Client: What is the target, and where is the site?

Consultant: It is Immunity protein 8 from Bacillaceae, possibly just one domain. The site lies mostly on strands, with acidic side chains bordering a hydrophobic patch. All structures and binding effects here are computed, not measured.

Client: The target sequence is: MIIPKLYDLFILEEEWGKYEKDFKVTVEAFIGSNGKEEHEEVFTFYVVSPTYLDVVTAKSSVEVGRGLIIMKDFNIGVVETQITRLLPHCSGDTWEKVSMLLNRYGYGEYEKHPFL

The starting nanobody is: QVQLVESGGGSVQAGGSLRLSCAASGRLDDIKLMAWFRQAPGKERENVAVIFIKRGRTYYAESVKGRFTISRDNAKNTVYLQMNSLKPEDTAVYYCAANNGKIRSFNGGREYDYWGQGTQVTVSS

Predicted complex (target, then binder):
């Protein structure tokens, strides 16, 4: 049984509106199992505010919400905690299974490129 | 507790190459990533490249992608910036920085705990 762990969290991009309540922050989560390189993958999450979603859906009318972490005020520590709380629900017998389960919540770097 | 010393700066013609080095010393076991920043006269300091020390994963500013390569030599505790196809707009003081495991972001200079003194790069047309 492979239980994923969060090793690092990296803010890749930040988009802020004129004032602090309109944001989209792209975060990369380094997730792995017990230091094994074959059990390591980066997952992308988009941390967005309700205000950001209002603006986007005013233009597109609908958005599909995969990879979203929605919060009122940006706090990277809270993001870390929420991702950490997801991980026990994504355990499996192989990393391919773990990765597939994690892809329900974020975008794994191997989703389009099979493990080789 | 961590000292960073840059070297390799200098003057070069446009289209030329330079390789910067950043030697790290001191208490290094908490260092998770190292980065190169640059600051041109009258401009804000900007991130150029980041490398995660353990995994070797790298990130680049859009303005340098394909021209600059960040790398490391774990045995020497040294990080390099290979700068190819240099342009006059690359003229700046280049700084090495390191983060000791706190919150990390590509453009968050205040999140880097340790900084070198900088090395000048001048690209003439």
């Amino acid at each position: 049984m492979i239980i994923p762990k969060l090793y690092d969290l990296f803010i890749l991009e930040e988009e802020w509106g004129k004032y602090e309540k309109d944001f989209k922050v792209t975060v990369e989560a380094f997730i792995g199992s017990n230091g094994k390189e074959e059990h390591e993958e980066v997952f992308t999450f988009y941390v967005v505010s309700p205000t950001y979603l209002d603006v986007v859906t005013a233009k597109s009318s609908v958005e599909v919400g995969r990879g979203l972490i929605i919060m009122k005020d940006f706090n990277i520590g809270v993001v870390e905690t929420q991702i950490t709380r997801l991980l026990p629900h994504c355990s499996g017998d192989t990393w391919e299974k773990v990765s597939m389960l994690l892809n329900r919540y974020g975008y794994g770097e191997y989703e389009k490129h099979p493990f080789l | 507790q961590v000292q960073l010393v840059e070297s390799g700066g200098g003057s070069v013609q446009a289209g030329g190459s330079l390789r910067l080095s950043c030697a790290a010393s001191g208490r290094l076991d908490d260092i998770k990533l190292m980065a190169w920043f640059r600051q041109a006269p009258g401009k804000e300091r900007e991130n150029v490249a980041v490398i995660f020390i353990k995994r070797g994963r790298t990130y680049y500013a859009e303005s340098v992608k394909g021209r600059f390569t960040i790398s490391r030599d774990n045995a020497k505790n040294t990080v390099y910036l290979q700068m190819n196809s240099l342009k006059p707009e690359d003229t700046a003081v280049y700084y090495c920085a390191a983060n000791n495991g706190k919150i990390r972001s590509f453009n968050g200079g205040r999140e880097y705990d340790y900084w070198g003194q900088g090395t000048q790069v001048t690209v003439s047309s």

Numbering runs sequentially along each chain. The first design has R57→N and Y59→G in CDR2, with I103→Q and S105→T in CDR3. R57 pairs with target E28 and E109 and rests on F30 and V42. Y59 covers F10, L12 and E28, hydrogen-bonding to E28. I103 has no stable contact, and S105 grazes F10, I11 and E14. Could these replacements cost the binder some grip?

Consultant: Yes, the predicted grip loosens greatly, and no reliable pose emerges. Losing CDR2's charge and aromatic ring is the likeliest cause.

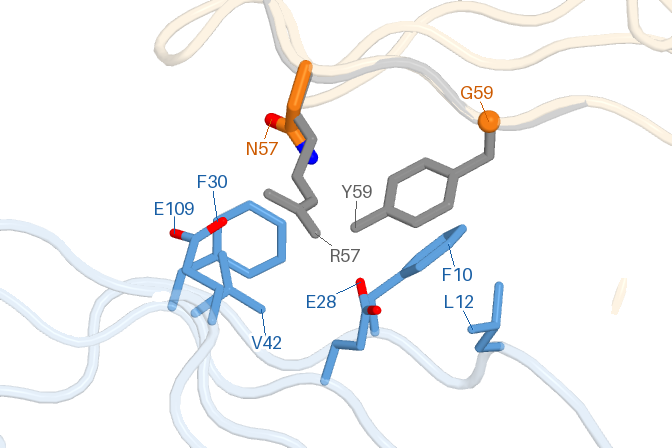
R57→N and Y59→G overlaid on the starting pose near target F10, E28 and E109, with old side chains gray, new ones orange and target residues blue. These views use one predicted model apiece and draw its polar contacts as dashes; the discussion ignores those that don't recur across predictions.

Client: Do R57→W and Y59→R, at those same partners of target E28, compromise binding relative to the incumbent, our best design so far?

Consultant: Yes, they compromise predicted binding, and the pose is uncertain. Tryptophan cannot form salt bridges, and moving the positive charge to 59 apparently fails to compensate.

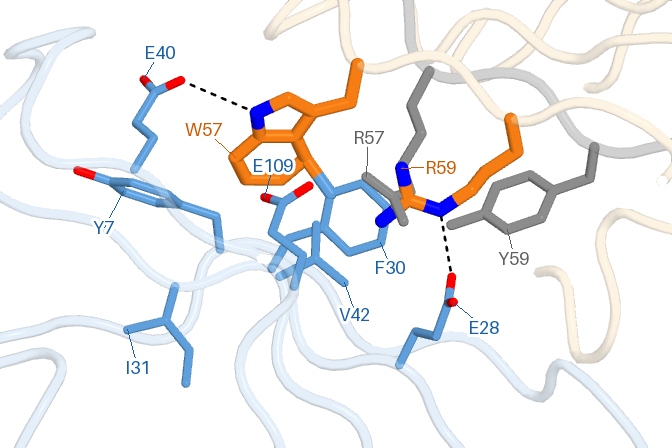
R57→W and Y59→R near target E28, F30 and E109.

Client: Binder F52 lies against target F10 and F30, while R55 touches F30 and pairs with E40 and E109. Are F52→Q and R55→T harmful or helpful?

Consultant: Very harmful, by prediction, with no dependable pose. Glutamine probably suits the aromatic patch poorly, and threonine lacks arginine's reach and charge.

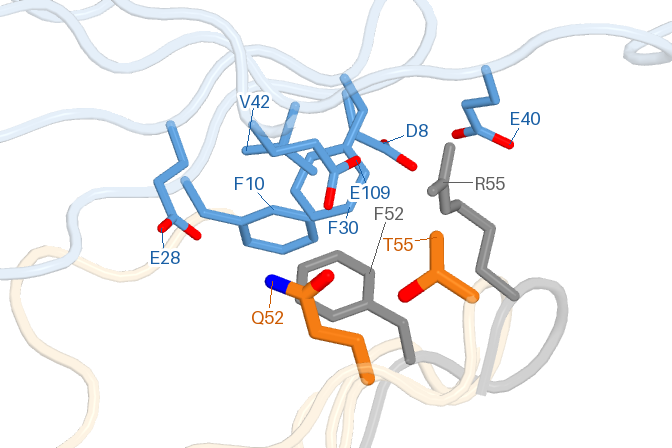
R55→T and F52→Q near target F10, F30 and E40.

Client: Y59→R replaces the ring over target F10, L12 and E28, and S105→Q alters a marginal contact. If this variant were made, would it lose grip?

Consultant: Yes, its grip is expected to loosen greatly, and its placement is unresolved. Even with R57 present, arginine seems a poor substitute for tyrosine, though Q105 may contribute.

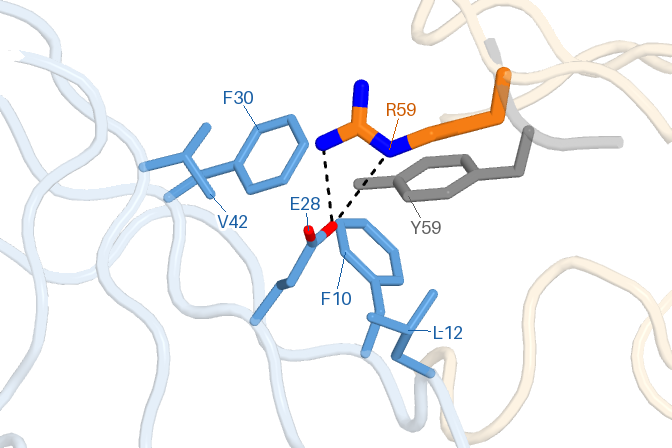
Y59→R near target F10, L12 and E28.

Client: Binder F52 touches target F10 and F30. F106 touches F10 and makes a backbone hydrogen bond with I11. Statement: F52→M with F106→I would impair recognition. True?

Consultant: Not true; predicted recognition improves, making this the incumbent. Both keep their contacts, and I106 adds L12. Binder R55 gains a salt bridge to D8 and N107 bonds to L12's backbone, while Y59 leaves F10. Slimmer hydrophobic side chains may fit better around the target's rings.

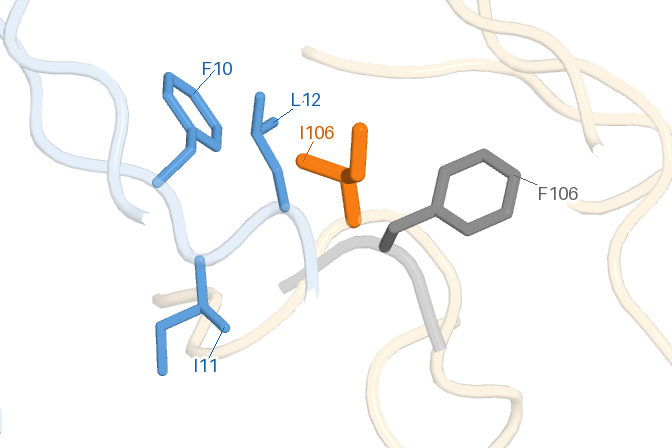
F106→I near target F10, I11 and L12.

Client: Binder R55 now pairs with target D8 and E40, and R57 with E28 and E109. Could R55→E with R57→L cost some grip?

Consultant: Yes, the modelled grip loosens sharply, leaving no trustworthy pose. Neither replacement can pair with acids, and glutamate probably repels them.

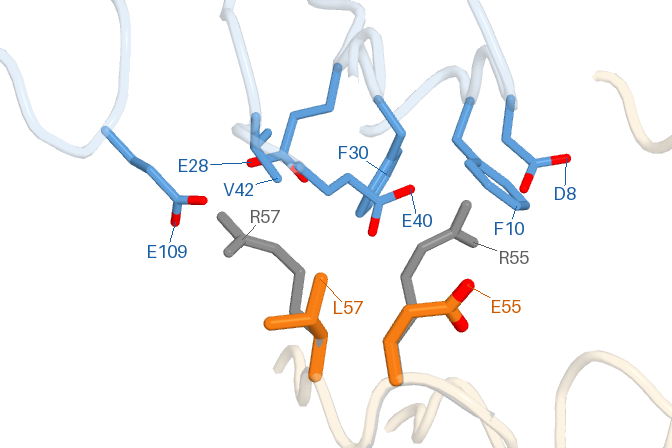
R55→E and R57→L overlaid on the incumbent's pose near target D8, E28, E40 and E109.

Client: Binder I103 now touches target F10, while G108 has no lasting contact. Do I103→L and G108→N compromise binding?

Consultant: No, they are a predicted improvement, and both are carried forward. L103 still touches F10 and N108 stays unengaged, so the contacts don't explain the gain.

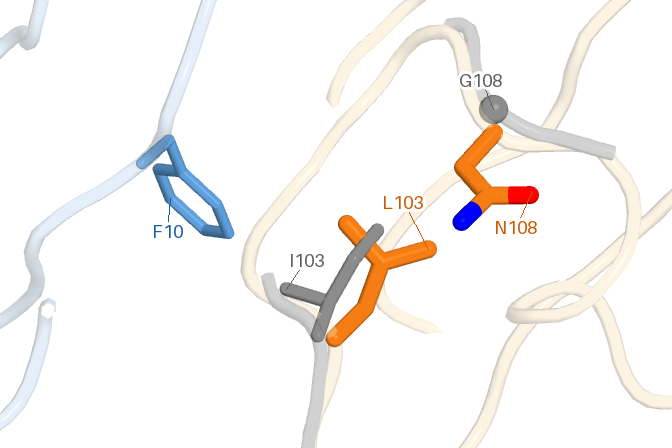
I103→L and G108→N with target F10.

Client: Binder Y59 touches target L12 and bonds to E28, and L103 touches F10. Are Y59→P and L103→G harmful or helpful?

Consultant: Harmful, the predictions say. Neither new residue holds a contact, presumably because both are too short to reach.

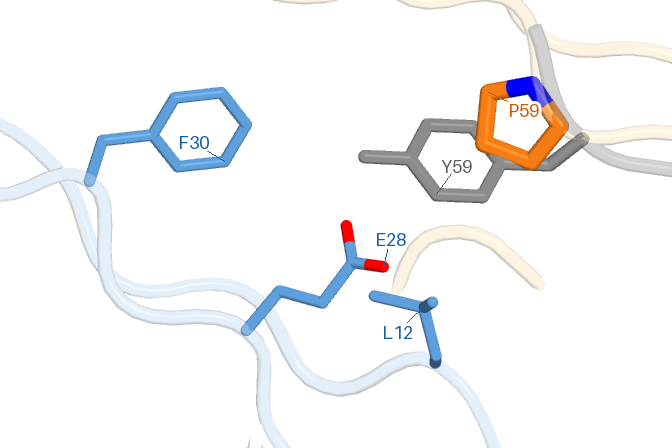
Y59→P near target L12, E28 and F30.

Client: M52→T changes the residue on target F10 and F30, and Y59→S the one on L12 and E28. Would that variant lose grip?

Consultant: Yes, its computed grip loosens greatly, without a credible pose. Small polar side chains probably leave the hydrophobic patch uncovered, and serine's hydroxyl cannot reach as far as tyrosine's.

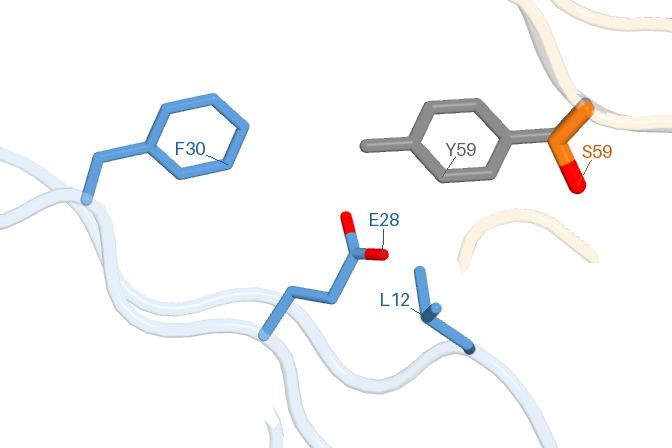
Y59→S overlaid on the incumbent's pose near target L12, E28 and F30.

Client: In CDR1, K32 now only brushes target D8. R55 pairs with D8 and E40 and touches F30. Statement: K32→H with R55→S would impair recognition. True?

Consultant: True, predicted recognition is badly impaired, and the pose is unsettled. R55 has more contacts to lose, making it the stronger suspect.

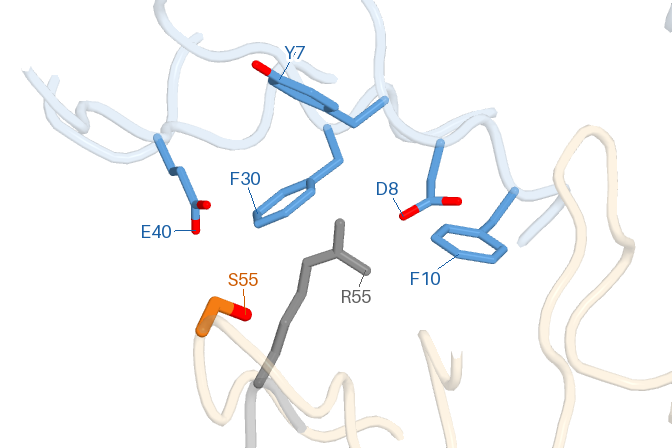
R55→S near target D8, F30 and E40.

Client: Binder K54, G101 and K102 have no regular contacts. R104 touches target I76 and bonds backbone to backbone with I11. Could K54→N, G101→E, K102→S and R104→K cost some grip?

Consultant: No, the predicted grip tightens, and this becomes the incumbent. S102 sits against D8 and hydrogen-bonds to L9's backbone. K104 keeps the I11 bond but leaves I76, E101 grazes F10, and N54 stays free. Binder K32 settles against D8 and F10, and R55 against D8. Serine may let the loop sit closer, though no replacement is isolated.

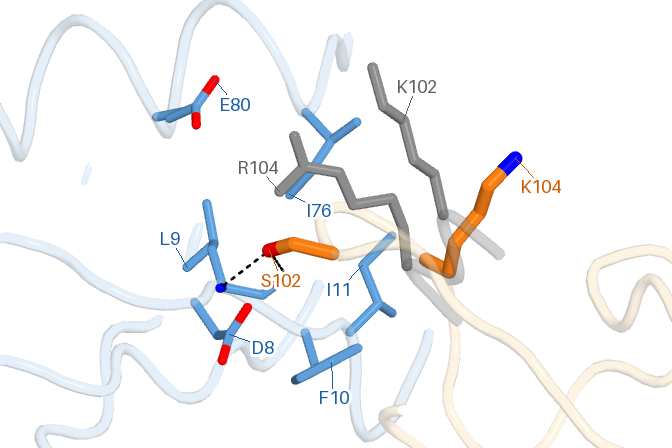
R104→K and K102→S near target D8, L9, I11 and I76.

Client: Binder I53 has no persistent contact, and S105 now rests on target I11. Do I53→W and S105→N compromise binding?

Consultant: No, they roughly match the incumbent in predicted binding, so it stays. W53 remains unengaged. N105 keeps I11 and adds a hydrogen bond to E14, perhaps worth little in competition with water.

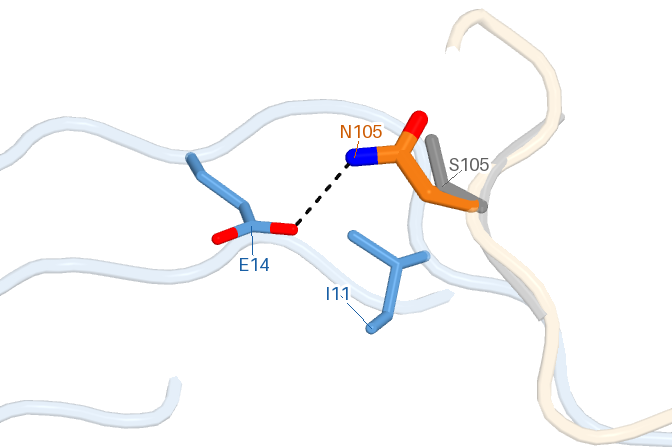
S105→N near target I11 and E14.

Client: Binder Y59 contacts target L12 and E28, S102 contacts D8 and L9, and K104 and S105 contact I11. Are Y59→K, S102→T, K104→R and S105→G harmful or helpful?

Consultant: Very harmful in the prediction, with no convincing pose. Earlier incumbents carry R104, so suspicion falls on losing tyrosine or unsettling CDR3 at 102 and 105.

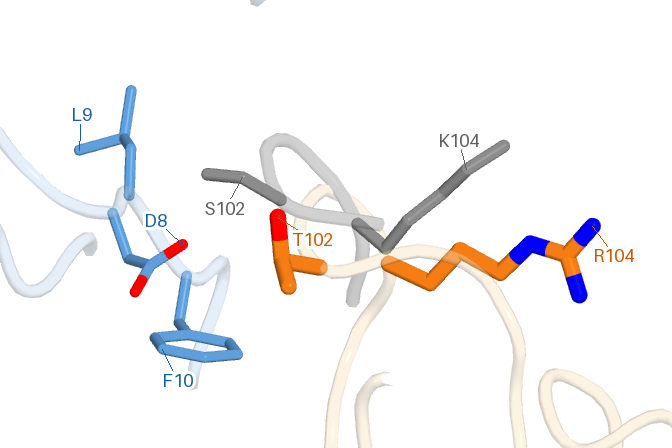
S102→T and K104→R near target D8, L9 and F10.

Client: Now S105→N, beside target I11, comes with R110→G, at a position without a stable contact. Would this variant lose grip?

Consultant: Yes, its grip is predicted to loosen. N105 again touches I11 and bonds to E14, and G110 stays free, but K32 stops nestling against D8 and F10, and S102 loses its L9 bond. Since N105 is tolerated alongside W53, glycine may be making the loop too flexible.

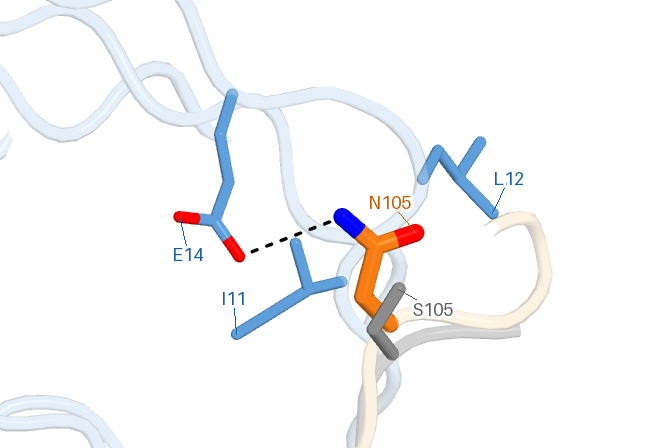
S105→N near target I11, L12 and E14.

Client: Binder L33 touches target F10; R55 engages D8, F30 and E40; Y59, L12 and E28; and S102, D8 and L9. Statement: L33→I, R55→K, Y59→R and S102→R would impair recognition. True?

Consultant: True, modelled recognition is severely impaired. I33 keeps F10, but K55 merely touches E40, without salt bridges, and K32 no longer lies against D8. R59 keeps L12 and pairs with E28, while R102 pairs with E80 and bonds to Y7's backbone. These new pairings apparently cannot offset the losses, so positive charge alone seems insufficient.

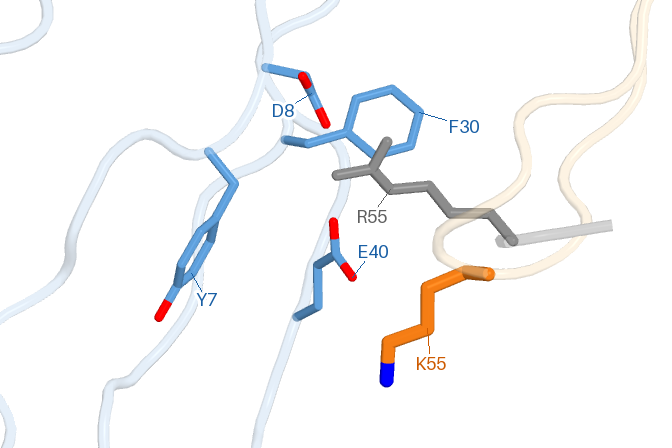
R55→K near target D8, F30 and E40.

Client: Which design is best overall?

Consultant: The one carrying F52→M, K54→N, G101→E, K102→S, I103→L, R104→K, F106→I and G108→N. It has a confident modelled interface and far better predicted binding than the start.

Its sequence is: QVQLVESGGGSVQAGGSLRLSCAASGRLDDIKLMAWFRQAPGKERENVAVIMINRGRTYYAESVKGRFTISRDNAKNTVYLQMNSLKPEDTAVYYCAANNESLKSINNGREYDYWGQGTQVTVSS

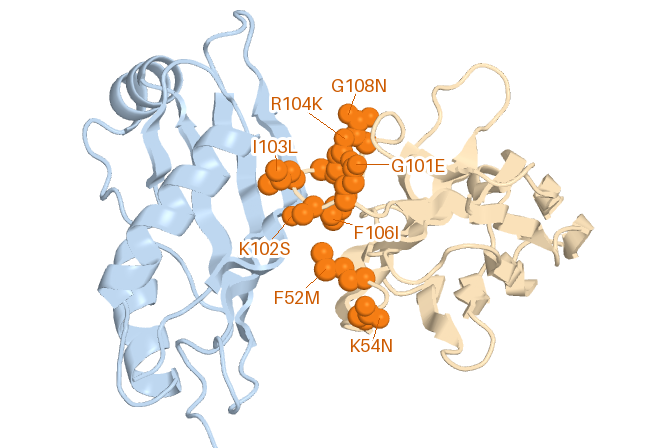
The final complex, with the target pale blue, the binder pale orange and side chains that differ from the start as orange spheres.

Client: What does this target want from a binder?

Consultant: The predictions favor arginines at binder 55 and 57, facing target D8, E40, E28 and E109, with K32 also pairing with D8. They favor tyrosine at 59 for L12 and E28, and hydrophobic L33, M52 and I106 around F10.

CDR3 does best following the target's strand, with backbone hydrogen bonds from L103 to L9 and from K104 and I106 to I11. A small serine suits 102, and L103 also covers I76 and E80.

Replacements always come in groups, so individual effects are inferred. Still, the predictions argue against replacing R55, R57 or Y59, putting polar residues at 52, or introducing glycine into CDR3.